# Substitutions in a minibinder against an Activator of Hsp90 ATPase homologue 1/2-like protein

The target is an Activator of Hsp90 ATPase homologue 1/2-like C-terminal domain-containing protein from Alphaproteobacteria.

Target sequence: MPVHHETLRLERDFLASPQQVFAAYLDTRARESWSAPSETAEVRILNEDVRTGGSEATMCGAKGDMRYRTEVRYHLVETDRLISFSETLLEGDAVLMAALITFEFFDAGSGGSKLVLTDQISSFVGPEGVEGHRTGFSQALDNLQGMLAS

Starting binder sequence: SSSELEEEEKRRLIEEIVELLREYVSDDFAEIIRKQLEEANFSVNVLRDALDMVKKILKDGEGESPSEIAKRIRFFFTYMALLPLIFRRRR

Predicted structure:
Amino acid sequence: MPVHHETLRLERDFLASPQQVFAAYLDTRARESWSAPSETAEVRILNEDVRTGGSEATMCGAKGDMRYRTEVRYHLVETDRLISFSETLLEGDAVLMAALITFEFFDAGSGGSKLVLTDQISSFVGPEGVEGHRTGFSQALDNLQGMLAS
Amino acid sequence: SSSELEEEEKRRLIEEIVELLREYVSDDFAEIIRKQLEEANFSVNVLRDALDMVKKILKDGEGESPSEIAKRIRFFFTYMALLPLIFRRRR
Repeated sequence: MPVHHETLRLERDFLASPQQVFAAYLDTRARESWSAPSETAEVRILNEDVRTGGSEATMCGAKGDMRYRTEVRYHLVETDRLISFSETLLEGDAVLMAALITFEFFDAGSGGSKLVLTDQISSFVGPEGVEGHRTGFSQALDNLQGMLAS
Repeated sequence: SSSELEEEEKRRLIEEIVELLREYVSDDFAEIIRKQLEEANFSVNVLRDALDMVKKILKDGEGESPSEIAKRIRFFFTYMALLPLIFRRRR
């Protein structure tokens, strides 16, 4: 099966400040909540070390039957500005996708912010994997907007 | 309220997806997807993207069997969330 490559870009405006949006990434319970892309899904962060050179592992999937894992290596973390990491998505021994993901946090004035997510993905499960990854991140960012809208 | 308007739009989008799957795949498959979409509570924007992708899979799949189309639709929804609707064949 040929590898499918893509660079995806997602943007969201927030009423919250860049500091608040960045903090929602660092807050493990918040991140487990907003990063779950559906009410039937669960994300559980097993280990996190969100710093330059740190690593992270998660379990994810259907509530009660999480069959997927991610393995993350943080390449650059700059407080309130940037988080860049590589991520591998696995099911058992099978590697489904690998990506370089960059979050950029911009001041938008008037107390607000803009988040830019760049996802440079290699899908090993066909082009539907790329579109699924994009759409899953889109849902996660919508969740984050809702969480911070109060 | 805006929450009620969003719920109405979600229902319309889910119904549109389901009607396409009923036509091109089967009644049973369409109802499985309906139940999963209703439980997942995806945002309006995500449901619009999903509908567009379903239409693309159906268009690209001209000449494929309903079973082959269903497999591609399941793969999309599986990966759409990074945390897909669970496919379980064994326990």

All structures and binding effects described here are computed rather than observed.

## E to D at position 39, D to E at position 49, Y to R at position 79

The predicted interaction with the target is essentially unaffected by these binder substitutions, and the starting design remains the parent. Binder D39, like the glutamate before it, only grazes the target. The longer E49 keeps the salt bridge to target R134 and adds a hydrogen bond to S138. In helix 4, Y79 lies against target M97, V125, G129 and G132, whereas R79 retains G129 and hydrogen-bonds to Y68. The polar gains may offset the lost packing.

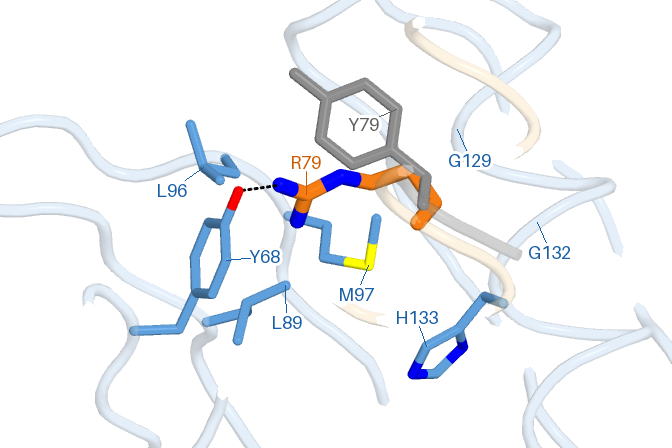
Y to R at position 79 near target Y68, M97 and G129, with the old side chain gray, the new one orange and target residues blue. Only one of the repeated predictions is pictured each time, with dashes for its possible hydrogen bonds; the text follows the consensus of the predictions, so the two can differ.

## L to A at position 83, P to S at position 84, I to L at position 86

On this prediction, the substitutions make binding stronger, and the mutant becomes the parent. The original residues, all in helix 4, have little contact with the target. In a shifted pose, A83 sits against target H133, G136 and F137, S84 forms a backbone hydrogen bond with G136, and L86 reaches F103 and F137. Binder A40 and N41 lose their hydrogen bonds to target E39. A smaller side chain and removal of proline, which cannot donate a backbone hydrogen bond, may let the helix settle closer, although no substitution is isolated.

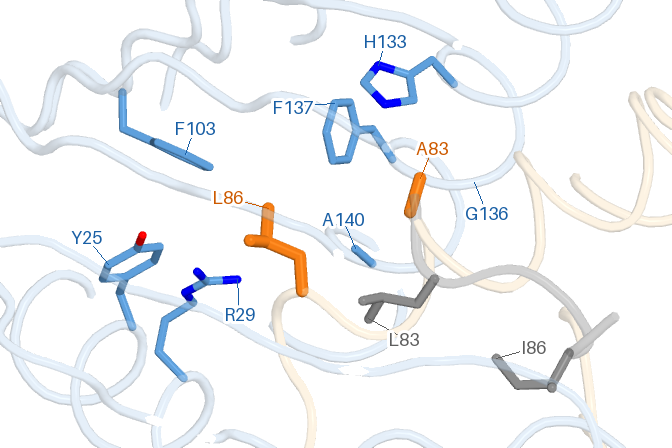
L to A at position 83 and I to L at position 86 near target F103, H133 and F137, with the old binder laid onto the new pose.

## F to E at position 42, L to A at position 82

This pair greatly weakens predicted binding, and the parent is kept. In the parent, loop residue F42 rests on target Q139, and L82 in helix 4 on target C60. The mutant cannot be placed reliably, so its contacts are unknown. Both substitutions remove hydrophobic bulk, and either could be responsible.

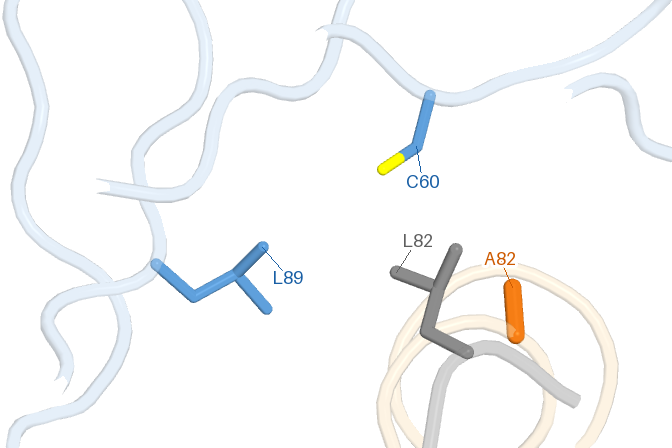
L to A at position 82 near target C60 and L89, with the mutant laid onto the parent's pose.

## T to V at position 78

With V at position 78, the binder is predicted to hold the target more tightly, and this substitution is carried forward. Both residues pack against target Y68, and binder Y79 gains a hydrogen bond to the backbone of target L96. Valine replaces threonine's hydroxyl with a methyl group, which plausibly suits the aromatic neighbor better.

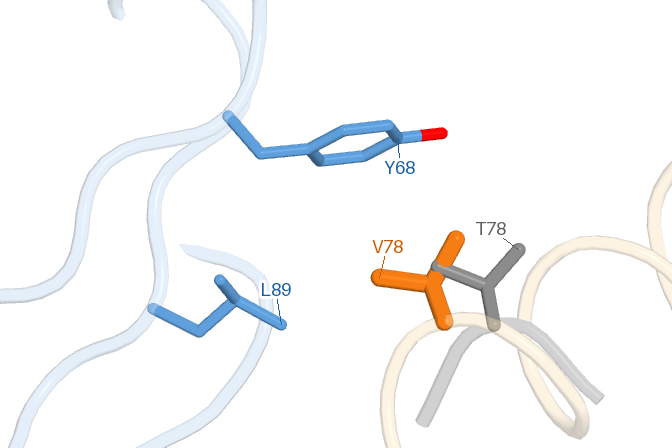
T to V at position 78 beside target Y68 and L89.

## S to R at position 43, M to N at position 80, R to Y at position 90

The modelled interaction suffers severely, and the mutant is dropped. In the parent, loop residue S43 hydrogen-bonds to target Q139 and D142, M80 covers target G132, T135 and G136, and R90 is peripheral. No dependable pose emerges for the mutant. Arginine may crowd position 43, or the short, polar asparagine may cover the target helix poorly.

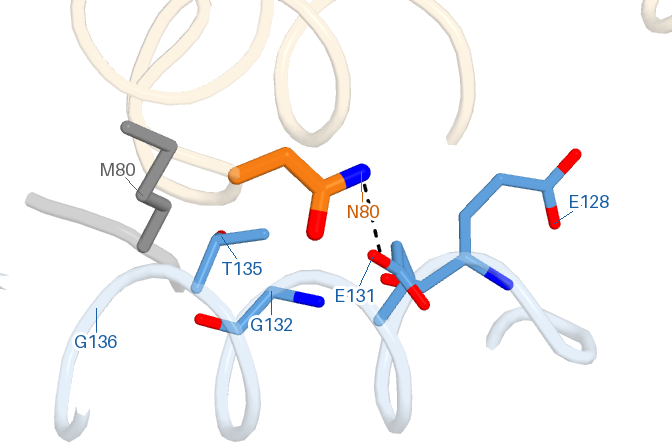
M to N at position 80 near target G132, T135 and G136.

## L to P at position 86

On this prediction, proline makes binding much weaker, so the parent stands. Binder L86 packs against target F103 and F137, whereas P86 contacts R29 instead. Binder S43 also loses its hydrogen bond to target D142. This parent may depend heavily on leucine's reach to the aromatic rings.

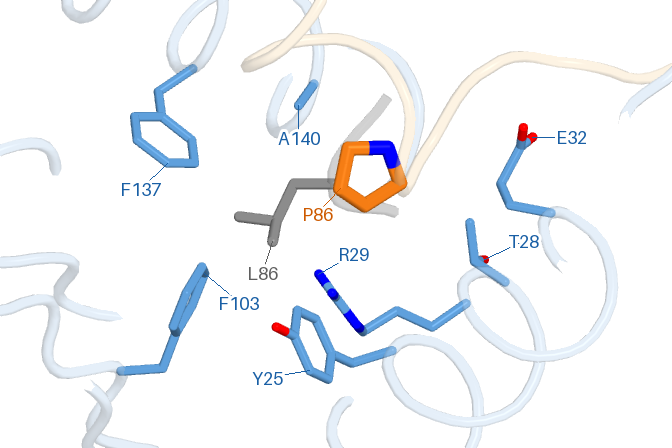
L to P at position 86 near target R29, F103 and F137.

## S to N at position 43, V to T at position 46, I to V at position 57

Together these substitutions strengthen predicted binding and give a new parent. Binder N43 preserves serine's hydrogen bonds to target Q139 and D142, and V57 stays against target E128. In helix 3, T46 keeps valine's packing on target T135 and Q139 while adding a hydrogen bond to Q139. That bond is a plausible contributor, but binder L86 also gains a backbone hydrogen bond to target T28, and the effects are not separated.

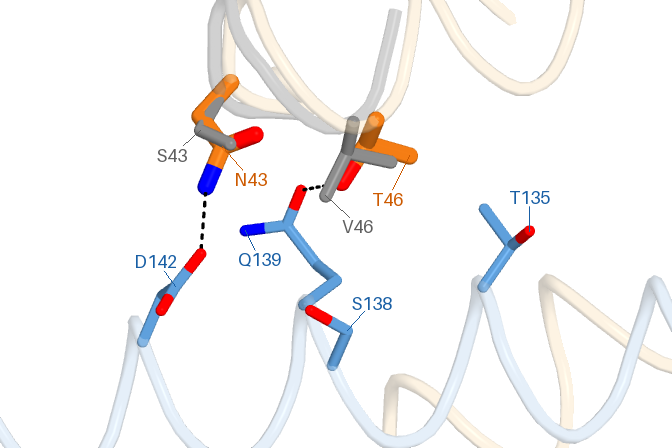
V to T at position 46 and S to N at position 43 near target T135, Q139 and D142.

## R to K at position 72

The lysine mutant is expected to bind about as well as the parent, which is retained. In helix 4, K72 still lies against target E128 but lacks arginine's salt bridge. That ion pair appears to contribute little, perhaps because water competes for the charges.

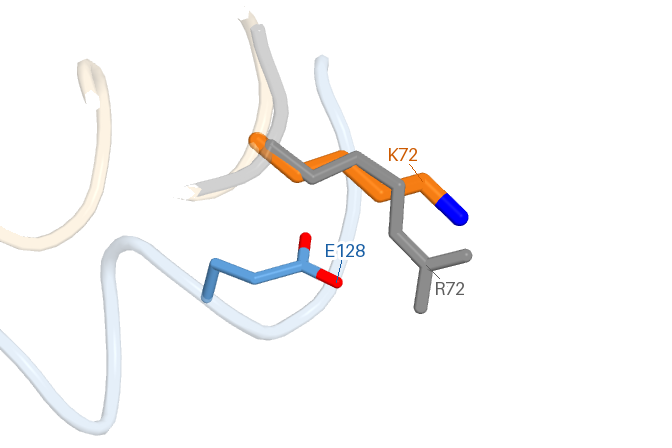
R to K at position 72 beside target E128.

## F to Y at position 42, Y to T at position 79

The predicted interaction benefits, and both substitutions are carried forward. Binder Y42 packs on target Q139 as phenylalanine does. T79 keeps target G129 and G132 but gives up tyrosine's contacts with L89, L96, M97 and E128. Meanwhile, binder F75 gains target M97 and E128, and binder R74 reaches target Y68. The smaller residue may let its neighbors approach, although a contribution from Y42 cannot be excluded.

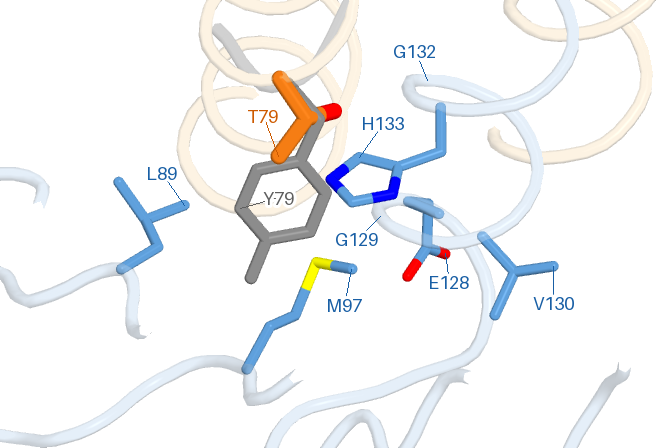
Y to T at position 79 near target M97, G129 and G132.

## I to Y at position 32, K to R at position 56, R to P at position 90

On this prediction, binding is hardly different, and the parent is unchanged. In helix 2, I32 only brushes target T40, while the larger Y32 packs on T40 and A62. Binder R56 comes just within reach of target E131. P90 keeps contact with target R31 and removes a like-charge pairing, but binder L86 loses its hydrogen bond to target T28. These changes may be small or may cancel.

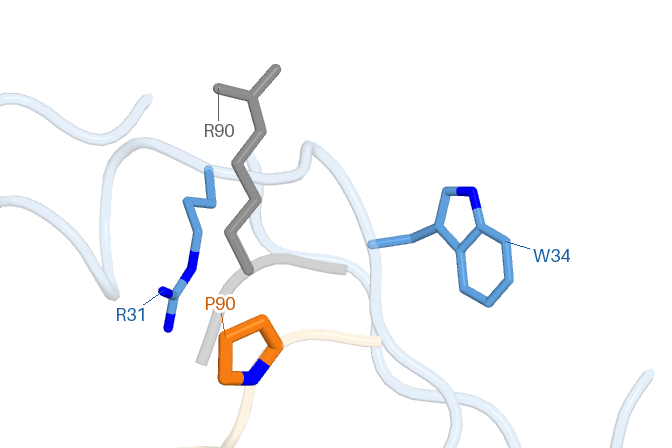
R to P at position 90 near target R31 and W34.

## N to K at position 45, R to K at position 72

This pair leaves predicted binding about the same and is not adopted. Binder N45 has no lasting target contact, whereas K45 forms a salt bridge with target D142 and a hydrogen bond to S138. It also approaches the positive target R12, which may cancel the gain. Binder K72 again lacks the salt bridge to target E128.

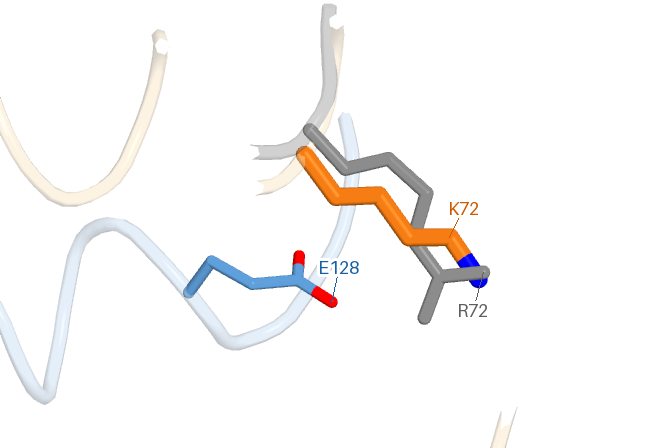
R to K at position 72 next to target E128.

## V to A at position 18, I to Y at position 32, L to P at position 86

This mutant is predicted to bind much like the parent, which stays in place. Binder position 18 lies away from the target, and Y32 again reaches target T40 and A62. P86 contacts target Y25 and T28 but loses leucine's packing on R29, F103 and F137. The cost of proline evidently depends on context. The newer parent or the accompanying substitutions may compensate, but the contacts do not settle which.

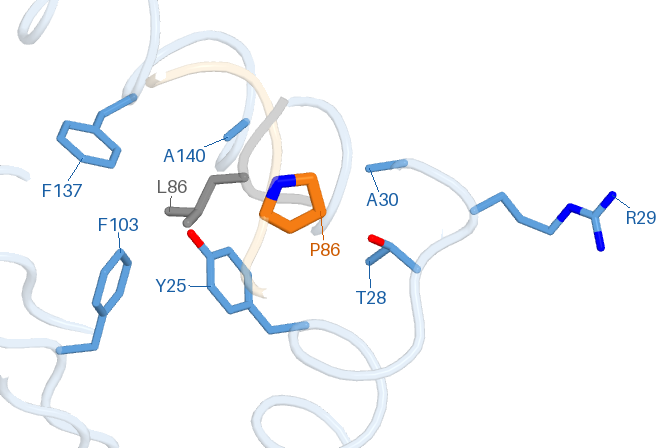
L to P at position 86 near target Y25, T28, F103 and F137.

## I to Y at position 32, Q to M at position 36, N to K at position 45

The modelled interaction is largely unaffected, and the parent is kept. Binder Y32 and K45 repeat their earlier contacts, while M36 exchanges glutamine's packing on target A41 for a glancing contact with T40. Every mutant containing Y32 or K45 roughly matches its parent, suggesting that their added contacts are worth little.

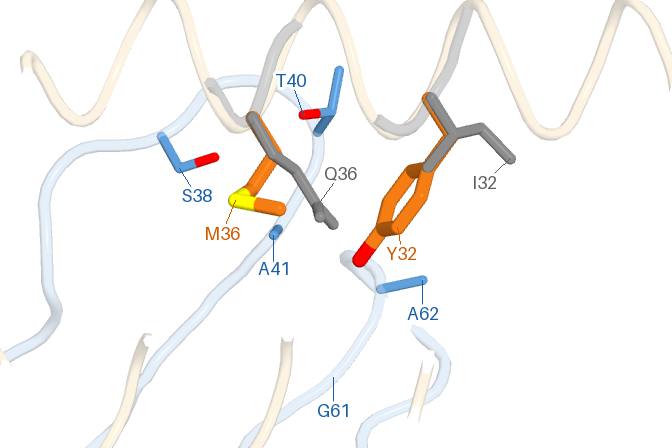
I to Y at position 32 and Q to M at position 36 near target T40, A41 and A62.

## D to S at position 49, D to E at position 60, F to I at position 75

On this prediction, binding is about as strong as before, so the parent remains. Binder position 49 only skims target T135 with either residue, and E60 brings its negative charge near target E128. Binder I75 keeps target V125 and E128 but loses phenylalanine's contacts with L89, L96, M97 and G129. The contacts do not explain why this loss is tolerated.

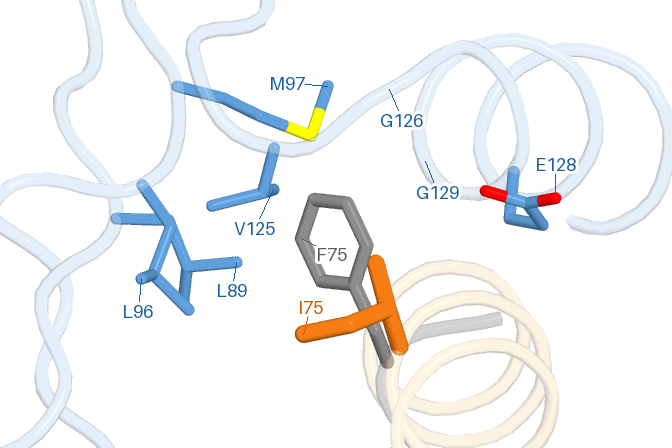
F to I at position 75 near target L96, M97, V125 and E128.

## F to R at position 76

Arginine weakens predicted binding and is not carried forward. Binder F76 lies over target E131, G132 and T135. R76 contacts target E128, E131 and G132 and hydrogen-bonds to T135, but forms no salt bridge, and binder T46 loses its packing on T135. A flat, nonpolar ring probably covers this glycine-containing surface better than a flexible, charged chain.

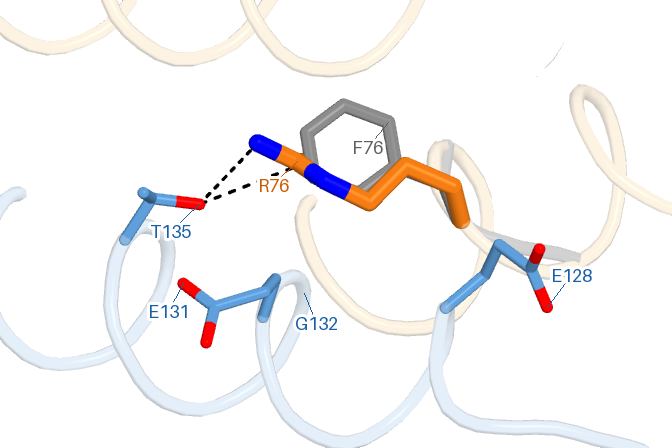
F to R at position 76 near target E128, E131, G132 and T135.

## Final design and target preferences

The best design is the parent obtained with F to Y at position 42 and Y to T at position 79. It also carries N43, T46, V57, V78, A83, S84 and L86. Its interface is modelled with confidence, and its predicted binding is far better than that of the starting design.

Final sequence: SSSELEEEEKRRLIEEIVELLREYVSDDFAEIIRKQLEEANYNVNTLRDALDMVKKVLKDGEGESPSEIAKRIRFFFVTMALASLLFRRRR

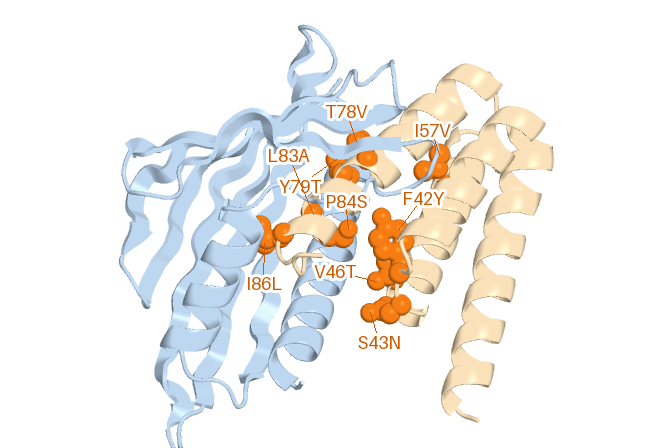
The final complex, with the target pale blue, the binder pale orange and side chains that differ from the start as orange spheres.

The predictions favor an interface carried by binder helix 4, lying along target E128 to A140. Small residues at binder positions 79, 83 and 84 suit the target's G129, G132 and G136, although these were introduced alongside other substitutions. Nonpolar side chains are favored around them: phenylalanine at 76, valine at 78 against target Y68, and probably methionine at 80, leucine at 82 and leucine at 86 against target F103 and F137. Beside target Q139 and D142, the favored designs have an aromatic residue at binder position 42 and compact hydrogen-bonding residues at 43 and 46.

The predictions argue against arginine at binder position 76 and make proline at 86 a risk. They also disfavor glutamate at 42 combined with alanine at 82, and arginine at 43 combined with asparagine at 80 and tyrosine at 90. Salt bridges from positions 45 and 72, and extra packing from position 32, bring no clear predicted benefit.